Engineer: How does a helical minibinder cover a site where greasy side chains lie among charges of both signs and a serine-rich loop?

Analyst: That is the problem posed by this cytokinin riboside 5'-monophosphate phosphoribohydrolase from Chloroflexia. All structures here are models, and the binding effects are predicted from them, not measured.

Engineer: The target is: MEEGITVLQHTITVYCSSSDAVSEVYQAAACELGRLIVERGYLLVYGGSRSGLMGLVSEAALAAGGTVIGIMPELFQAARAAHNTEIELIITDGMRARKAMMEDRADAFIALPGGFGTFEEVLEVITNKQLALHHKPIVLLNINDYYAPLLAQVETAVAQHFIRPEYRNLFTVATTPIAALDAVATGIVPHRA

The starting binder is: MTPLQIADEMMDRLFELYEALENAAEAAGGGAEDSPGAKRVREILRTLVEALAAEEEKLMAQQ

Structure prediction before any mutation:
Amino acid sequence: MEEGITVLQHTITVYCSSSDAVSEVYQAAACELGRLIVERGYLLVYGGSRSGLMGLVSEAALAAGGTVIGIMPELFQAARAAHNTEIELIITDGMRARKAMMEDRADAFIALPGGFGTFEEVLEVITNKQLALHHKPIVLLNINDYYAPLLAQVETAVAQHFIRPEYRNLFTVATTPIAALDAVATGIVPHRA
Amino acid sequence: MTPLQIADEMMDRLFELYEALENAAEAAGGGAEDSPGAKRVREILRTLVEALAAEEEKLMAQQ
């Protein structure tokens, strides 16, 4: 053990669905992403559910030997007993504190395909970056062209002057987990440690 | 759906309900979460979450 020097690992927060009903192409991407996060030396932060893509990304990261941190509100602390005990849980006072903790702990964000909760989370971190509240990389992982309609809406908003053209650069679009992590690596600011 | 999958689905619905209740209280000015009635509703939800978590644990042990 190399004492006296702590190497700070960068943390990636993943936003994704807890739905078990999604197709295999999204499930495979979640598994690959979880493995690659760990292989690239990152810590994983996620929403704490064992279901759906959340479960797949977290279990893949654990299977690769990584550190996995789930953020859960106190009221749902008991759900941890039905979950993998190797996952470190941070318990928050309410859902808003949970969202803030997931954002604050991140050095970068990756959004897997998901529903309205995922849209809300990723758009919030994009908006906060637009407001210069952070400068962290944000990646939309566009598996199976899932995000193509949202991206088309963004282009319409730019064309109609609701979004300034330079704000297209607030996030990156990747089509594979490898490309997503390459984008993260390019954008991560080293810790001040 | 297996019994465990049903329980997991129910847990997800409780999580969404909790978020909806929190958002409703915030829209009402923040103080509504501190009312005795709101606290009673939250404790009912906690009881459901705890009971469902215990059931999930039992079902997982059967796999």
């Amino acid at each position: 053990m190399e004492e006296g020097i702590t190497v700070l690992q960068h943390t990636i927060t993943v936003y994704c669905s807890s739905s078990d009903a999604v197709s295999e192409v999204y499930q495979a991407a979640a598994c690959e992403l979880g493995r690659l996060i760990v292989e690239r030396g990152y810590l994983l932060v996620y929403g704490g559910s064992r279901s759906g893509l959340m479960g797949l990304v977290s279990e893949a990261a654990l299977a690769a030997g990584g550190t996995v941190i789930g953020i859960m509100p106190e009221l749902f602390q008991a759900a941890r007993a039905a979950h993998n005990t190797e996952i470190e849980l941070i318990i928050t006072d309410g859902m808003r504190a949970r969202k803030a903790m997931m954002e604050d702990r991140a050095d970068a964000f990756i959004a897997l395909p998901g529903g309205f909760g995922t849209f809300e989370e990723v758009l919030e971190v994009i908006t906060n970056k637009q407001l210069a509240l952070h400068h962290k990389p944000i990646v939309l992982l566009n598996i199976n062209d899932y995000y193509a309609p949202l991206l088309a809406q963004v282009e319409t908003a730019v064309a109609q002057h609701f979004i300034r053209p330079e704000y297209r650069n607030l996030f990156t679009v990747a089509t594979t987990p490898i490309a997503a992590l390459d984008a993260v690596a390019t954008g991560i600011v080293p810790h001040r440690a | 759906m297996t019994p465990l999958q049903i329980a997991d689905e129910m847990m997800d619905r409780l999580f969404e309900l909790y978020e909806a209740l929190e958002n409703a209280a915030e829209a009402a000015g923040g103080g509504a979460e501190d009312s005795p009635g709101a606290k009673r509703v939250r404790e009912i939800l906690r009881t459901l979450v705890e009971a469902l978590a215990a059931e999930e644990e039992k079902l997982m042990a059967q796999q």

The first trial is Asp12Asn/Glu19Arg/Glu57Gln. Binder Asp12 hydrogen-bonds to target Ser18, Glu19 touches target Met95 and pairs with Lys99 but lies near Glu120, and Glu57 grazes target Ala81 and Ala82. What happens?

Analyst: It is predicted to bind better and becomes the parent, the best design so far. Asn12 hydrogen-bonds to the target's Ser18, backbone included, and Ser51. Arg19 forms a salt bridge with Glu120, despite nearby target Arg98, while Gln57 stays marginal. Richer hydrogen bonding and the charge reversal may both help.

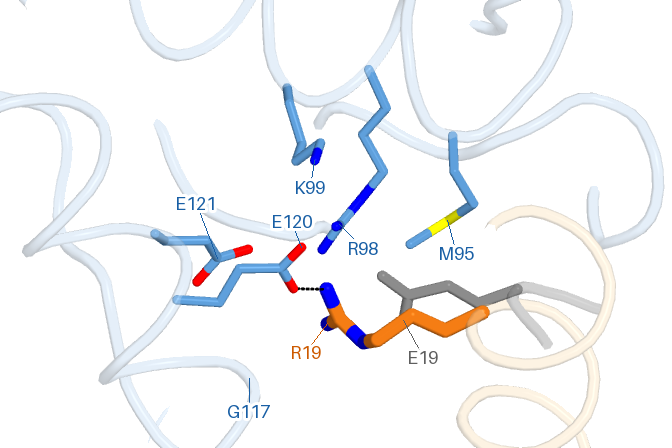
Glu19Arg near Met95, Arg98, Lys99 and Glu120, with the old side chain gray, the new one orange and target residues blue. The close-ups each come from a single predicted structure, whose polar contacts are dashed; the discussion ignores those that don't recur across predictions.

Engineer: What about Phe15Thr/Glu22Met/Leu45Phe? Phe15 rests against the target's Pro73, Phe76, Met95 and Arg98, Glu22 against its Met95, and Leu45 against its Leu75.

Analyst: This is far inferior by the score, and no reliable complex emerges. Threonine probably cannot fill the ring's space, though the other substitutions could contribute.

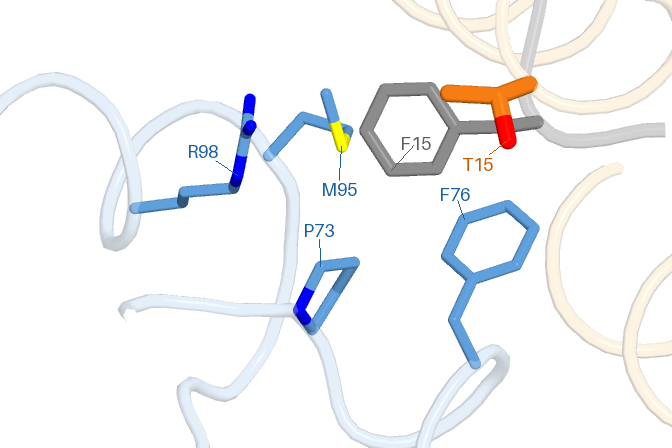
Phe15Thr with target Pro73, Phe76, Met95 and Arg98.

Engineer: And Leu14Phe/Phe15Glu/Arg19Asp? Leu14 touches target Phe76, Phe15 lies in that largely nonpolar patch, and Arg19 pairs with target Glu120.

Analyst: Binding is predicted to be greatly impaired. Phe14 keeps Phe76. Glu15 finds target Arg80 but loses Pro73, Met95 and Arg98, and Asp19 pairs with Lys99 while sitting near Glu120. The new salt bridges apparently cannot repay the lost packing and the repulsion.

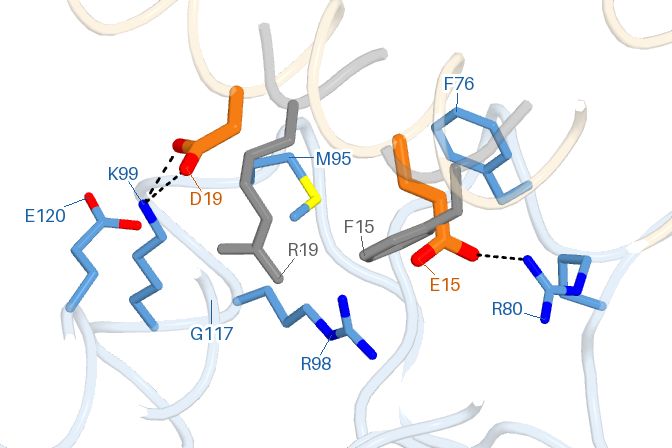
Phe15Glu and Arg19Asp with target Phe76, Arg80, Met95, Lys99 and Glu120.

Engineer: On the second helix, Arg46Val/Glu50Val/Ala53Gln? Arg46 forms a salt bridge with target Glu74, while Glu50 and Ala53 lie against target Ala78.

Analyst: The set is computed to be highly unfavorable, with no trustworthy placement. Valine cannot make that salt bridge, and glutamine may crowd a spot that suits alanine.

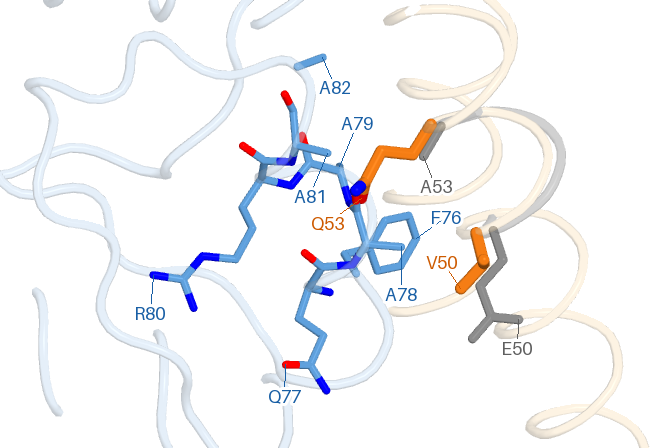
Ala53Gln and Glu50Val laid onto the parent's pose, near target Ala78, Ala79 and Ala82.

Engineer: How does Leu45Ile/Lys58Arg/Met60Ile fare? Leu45 contacts target Leu75, Lys58 has no lasting partner, and Met60 touches target Arg50 and Ala82.

Analyst: It is expected to enhance affinity, so all three carry forward. Ile45 reaches Phe76 as well as Leu75, Ile60 keeps only Ala82, and Arg58 stays free. Binder Asp8 also settles against Arg50, and Glu56 against Ala82. A snugger nonpolar fit is plausible, but no substitution is isolated.

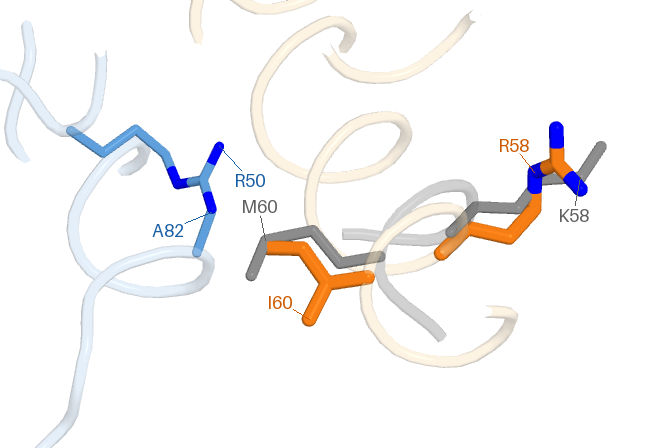
Met60Ile and Lys58Arg, with target Arg50 and Ala82.

Engineer: Take Asn12Gln/Arg46Leu/Ile60Glu. Asn12 bonds to the target's Ser18 and Ser51, Arg46 meets its Glu74 and Leu75, and Ile60 its Ala82.

Analyst: This variant is predicted to bind much worse, and its position on the target is uncertain. Glutamine may overshoot the serines, leucine cannot pair with Glu74, and glutamate brings charge to a nonpolar contact.

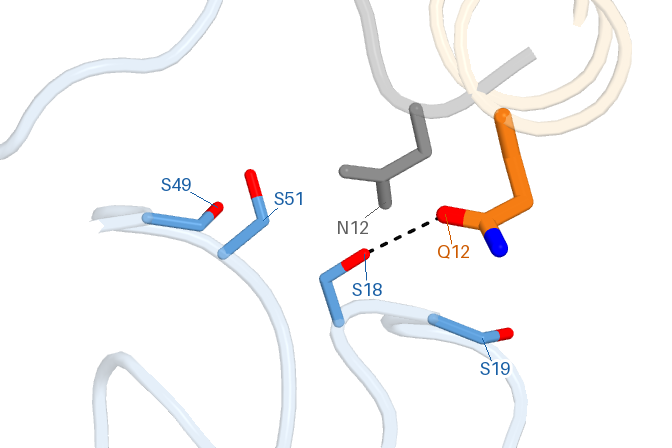
Asn12Gln with target Ser18, Ser19, Ser49 and Ser51.

Engineer: What of Gln5His/Val49Met/Ile60Glu? Gln5 skims target Asp20, Val49 sits against target Phe76, and Ile60 against Ala82.

Analyst: By the score it is far inferior, without a dependable binding mode. Ile60Glu recurs, which makes it suspect, but methionine could also be too long for the space beside Phe76.

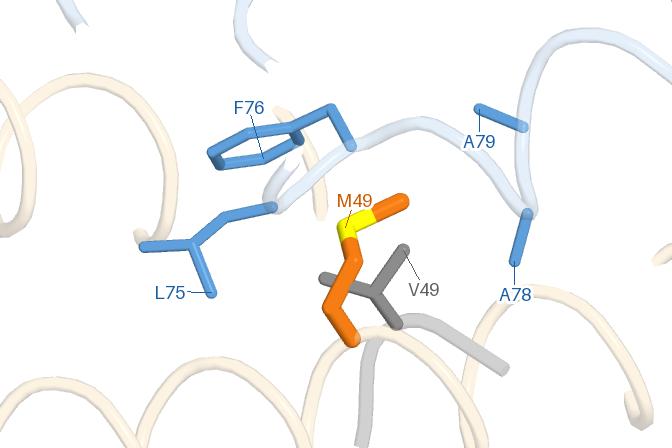
Val49Met with target Leu75, Phe76, Ala78 and Ala79.

Engineer: And Met10Arg/Asn23Ser/Glu56Gln? Only Glu56 has a steady contact, with target Ala82.

Analyst: These are predicted to improve binding and join the parent. Gln56 keeps Ala82, Arg10 and Ser23 stay off the interface, and binder Leu4 gains contact with target Arg50. A neutral amide may suit alanine better than a charge does, though the contacts explain little.

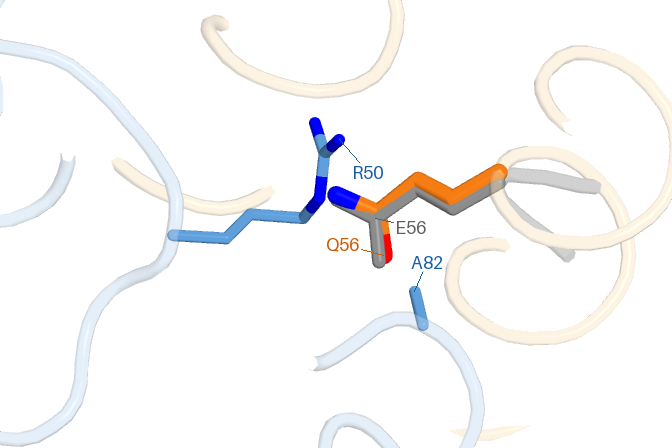
Glu56Gln with target Arg50 and Ala82.

Engineer: Arg19Glu/Ile45Leu/Ile60Met restores starting residues. In the parent, Arg19 pairs with target Glu120, Ile45 spans Leu75 and Phe76, and Ile60 touches Ala82. What is the effect?

Analyst: The reversal is expected to reduce affinity. Glu19 faces Glu120 with like charge and Leu45 loses Phe76, although Met60 regains target Arg50. That supports the parent's residues as a group.

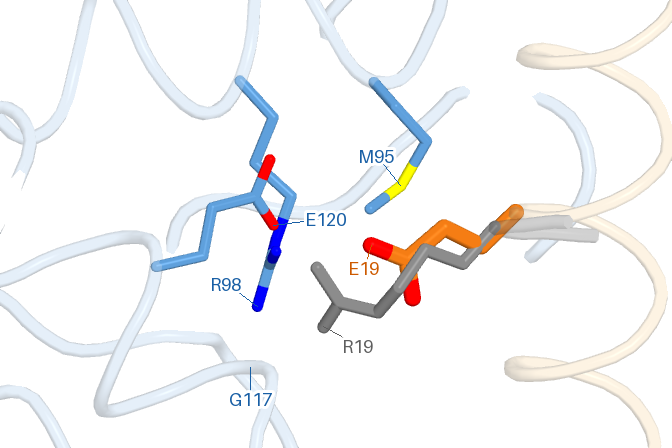
Arg19Glu with target Met95, Arg98, Gly117 and Glu120.

Engineer: Consider Leu14Gln/Glu22Tyr/Glu26Asp. Leu14 leans on target Phe76, Glu22 on Met95, and Glu26 pairs with target Arg96.

Analyst: A large loss of affinity is expected, and the model cannot place the binder with confidence. Glutamine makes a greasy contact polar, tyrosine adds bulk, and aspartate may fall short of Arg96. Any could be responsible.

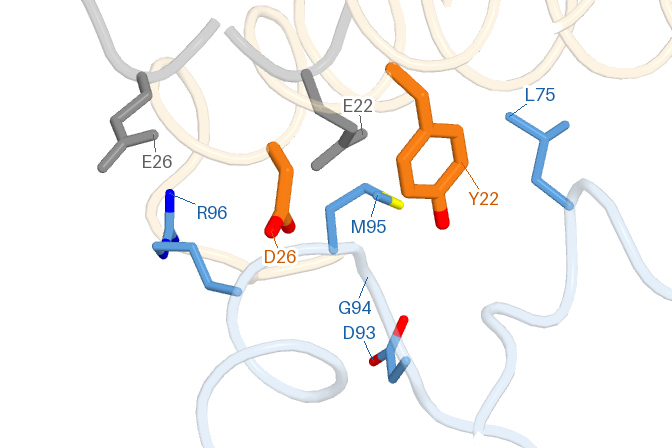
Glu22Tyr and Glu26Asp with target Leu75, Gly94, Met95 and Arg96.

Engineer: How about Asn12Ser/Phe15Val/Arg42Phe? Asn12 holds the target's serine loop, Phe15 covers the patch around its Phe76, and Arg42 lies along its Leu75.

Analyst: The variant is predicted to bind far worse. Ser12 keeps a hydrogen bond to Ser18 but loses its backbone and Ser51. Val15 retains only Phe76 and Met95, and Phe42 hardly reaches Leu75. Shorter side chains seem to leave the site underfilled.

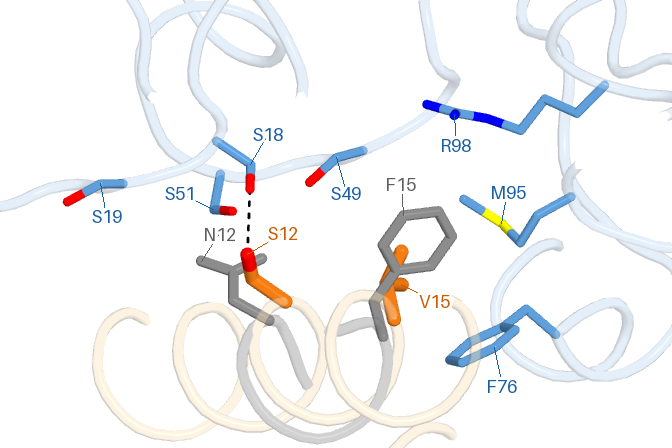
Asn12Ser and Phe15Val with target Ser18, Ser51, Phe76, Met95 and Arg98.

Engineer: And Asn12Ile/Glu22Lys/Glu50Asp? Asn12 bonds to target Ser18 and Ser51, Glu22 touches Met95, and Glu50 touches Ala78.

Analyst: That is computed to be strongly unfavorable, and no convincing arrangement appears. Isoleucine's side chain cannot hydrogen-bond to the serines, and lysine might be repelled by target Arg96.

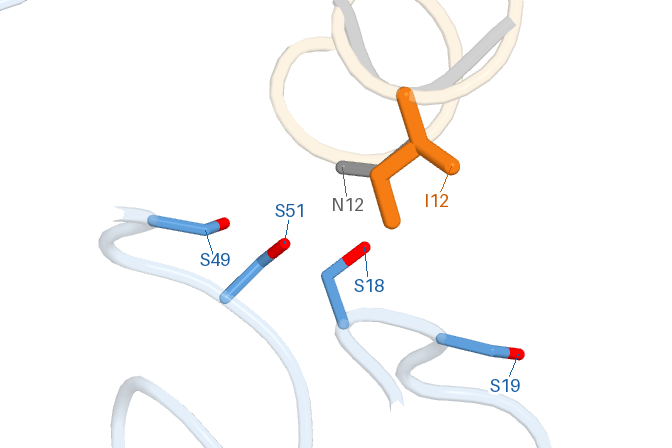
Asn12Ile laid onto the parent's pose, with target Ser18, Ser19, Ser49 and Ser51.

Engineer: Asp8Glu/Arg42Lys/Glu50Asp preserves each charge. Asp8 pairs with target Arg50 and touches Ser51, close to Asp20, while Arg42 contacts target Leu75 and Glu50 contacts Ala78. How does it do?

Analyst: It is predicted to impair binding severely, leaving the complex poorly defined. Length and shape evidently matter beyond charge. Glu50Asp appears again, but never alone.

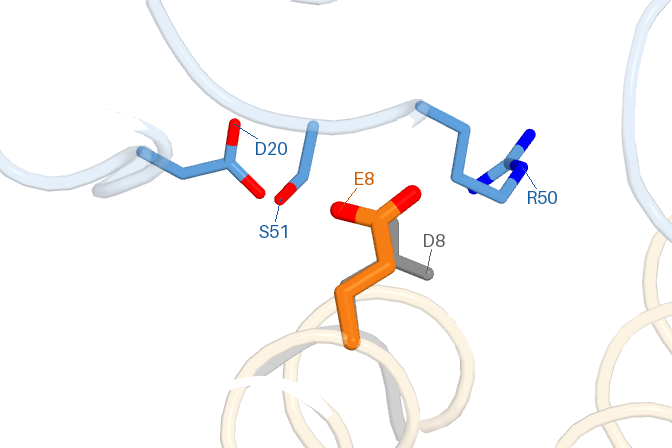
Asp8Glu laid onto the parent's pose, with target Asp20, Arg50 and Ser51.

Engineer: What about Met11Trp/Arg19Pro/Gln57Asp? Met11 lies against the target's Phe76 and Ala79, Arg19 meets its Met95 and Glu120, and Gln57 its Ala81.

Analyst: This one is much inferior by the score, with no credible fit. Proline cannot form the salt bridge and probably disrupts the helix, while tryptophan may be too bulky.

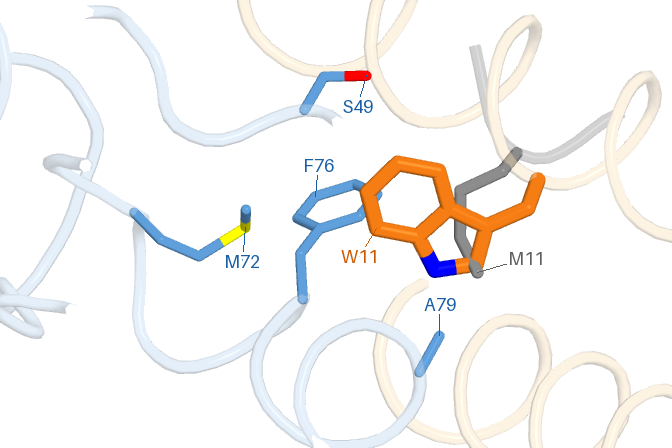
Met11Trp with target Ser49, Met72, Phe76 and Ala79.

Engineer: And Ile6Glu/Leu48Glu/Leu52Thr? None of these binder residues touches the target consistently.

Analyst: The result is superior by the score, and the substitutions are kept. The new side chains also stay clear of the target, so contacts do not explain the gain. Greater polarity might suit the binder's own surface.

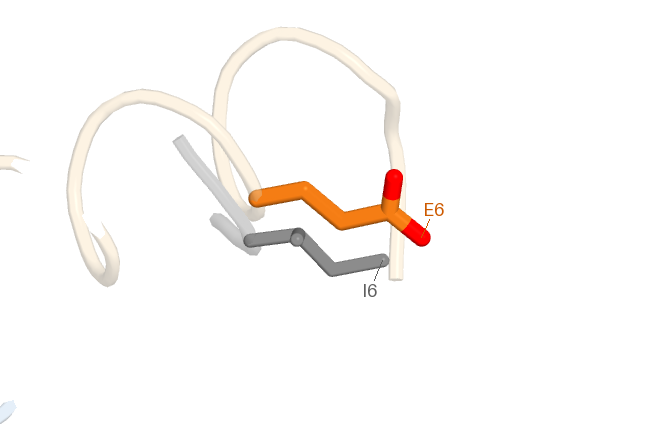
Ile6Glu, with no target residue close enough to be drawn.

Engineer: Which design is best overall?

Analyst: That one, which accumulates Asp12Asn/Glu19Arg/Glu57Gln, Leu45Ile/Lys58Arg/Met60Ile, Met10Arg/Asn23Ser/Glu56Gln and Ile6Glu/Leu48Glu/Leu52Thr. It is predicted to bind far better than the start, with a confidently modelled interface.

Its sequence is: MTPLQEADERMNRLFELYRALESAAEAAGGGAEDSPGAKRVREIIRTEVEATAAEQQRLIAQQ

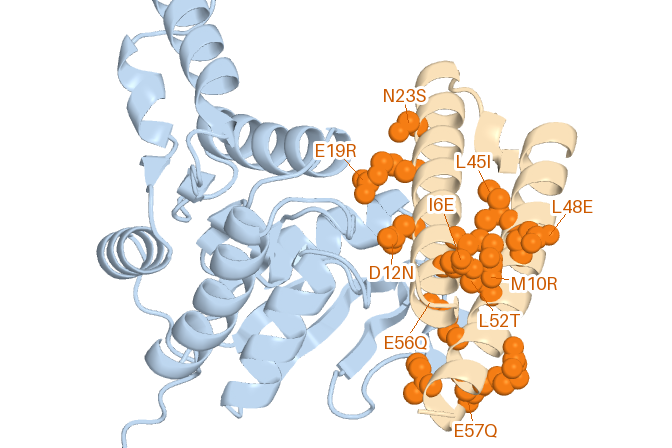
The final complex, with the target pale blue, the binder pale orange and side chains that differ from the start as orange spheres.

Engineer: What does this target want from a binder?

Analyst: The predictions favor a nonpolar center, with binder Phe15 and Tyr18 over the target's Pro73, Phe76 and Met95. Binder Met11, Leu14, Ile45 and Val49 also surround Phe76, while small Ala53 meets Ala78 and Ile60 meets Ala82.

Around that center, they favor polar groups of matching reach: binder Asn12 for target Ser18 and Ser51, Asp8 for Arg50, Arg19 for Glu120, Glu26 for Arg96, and Arg46 for Glu74.

Since substitutions always come in groups, each warning is an inference. The predictions argue against shrinking Phe15, replacing Asn12, putting an acid or proline at binder position 19 or glutamate at 60, and assuming that side chains of equal charge are interchangeable.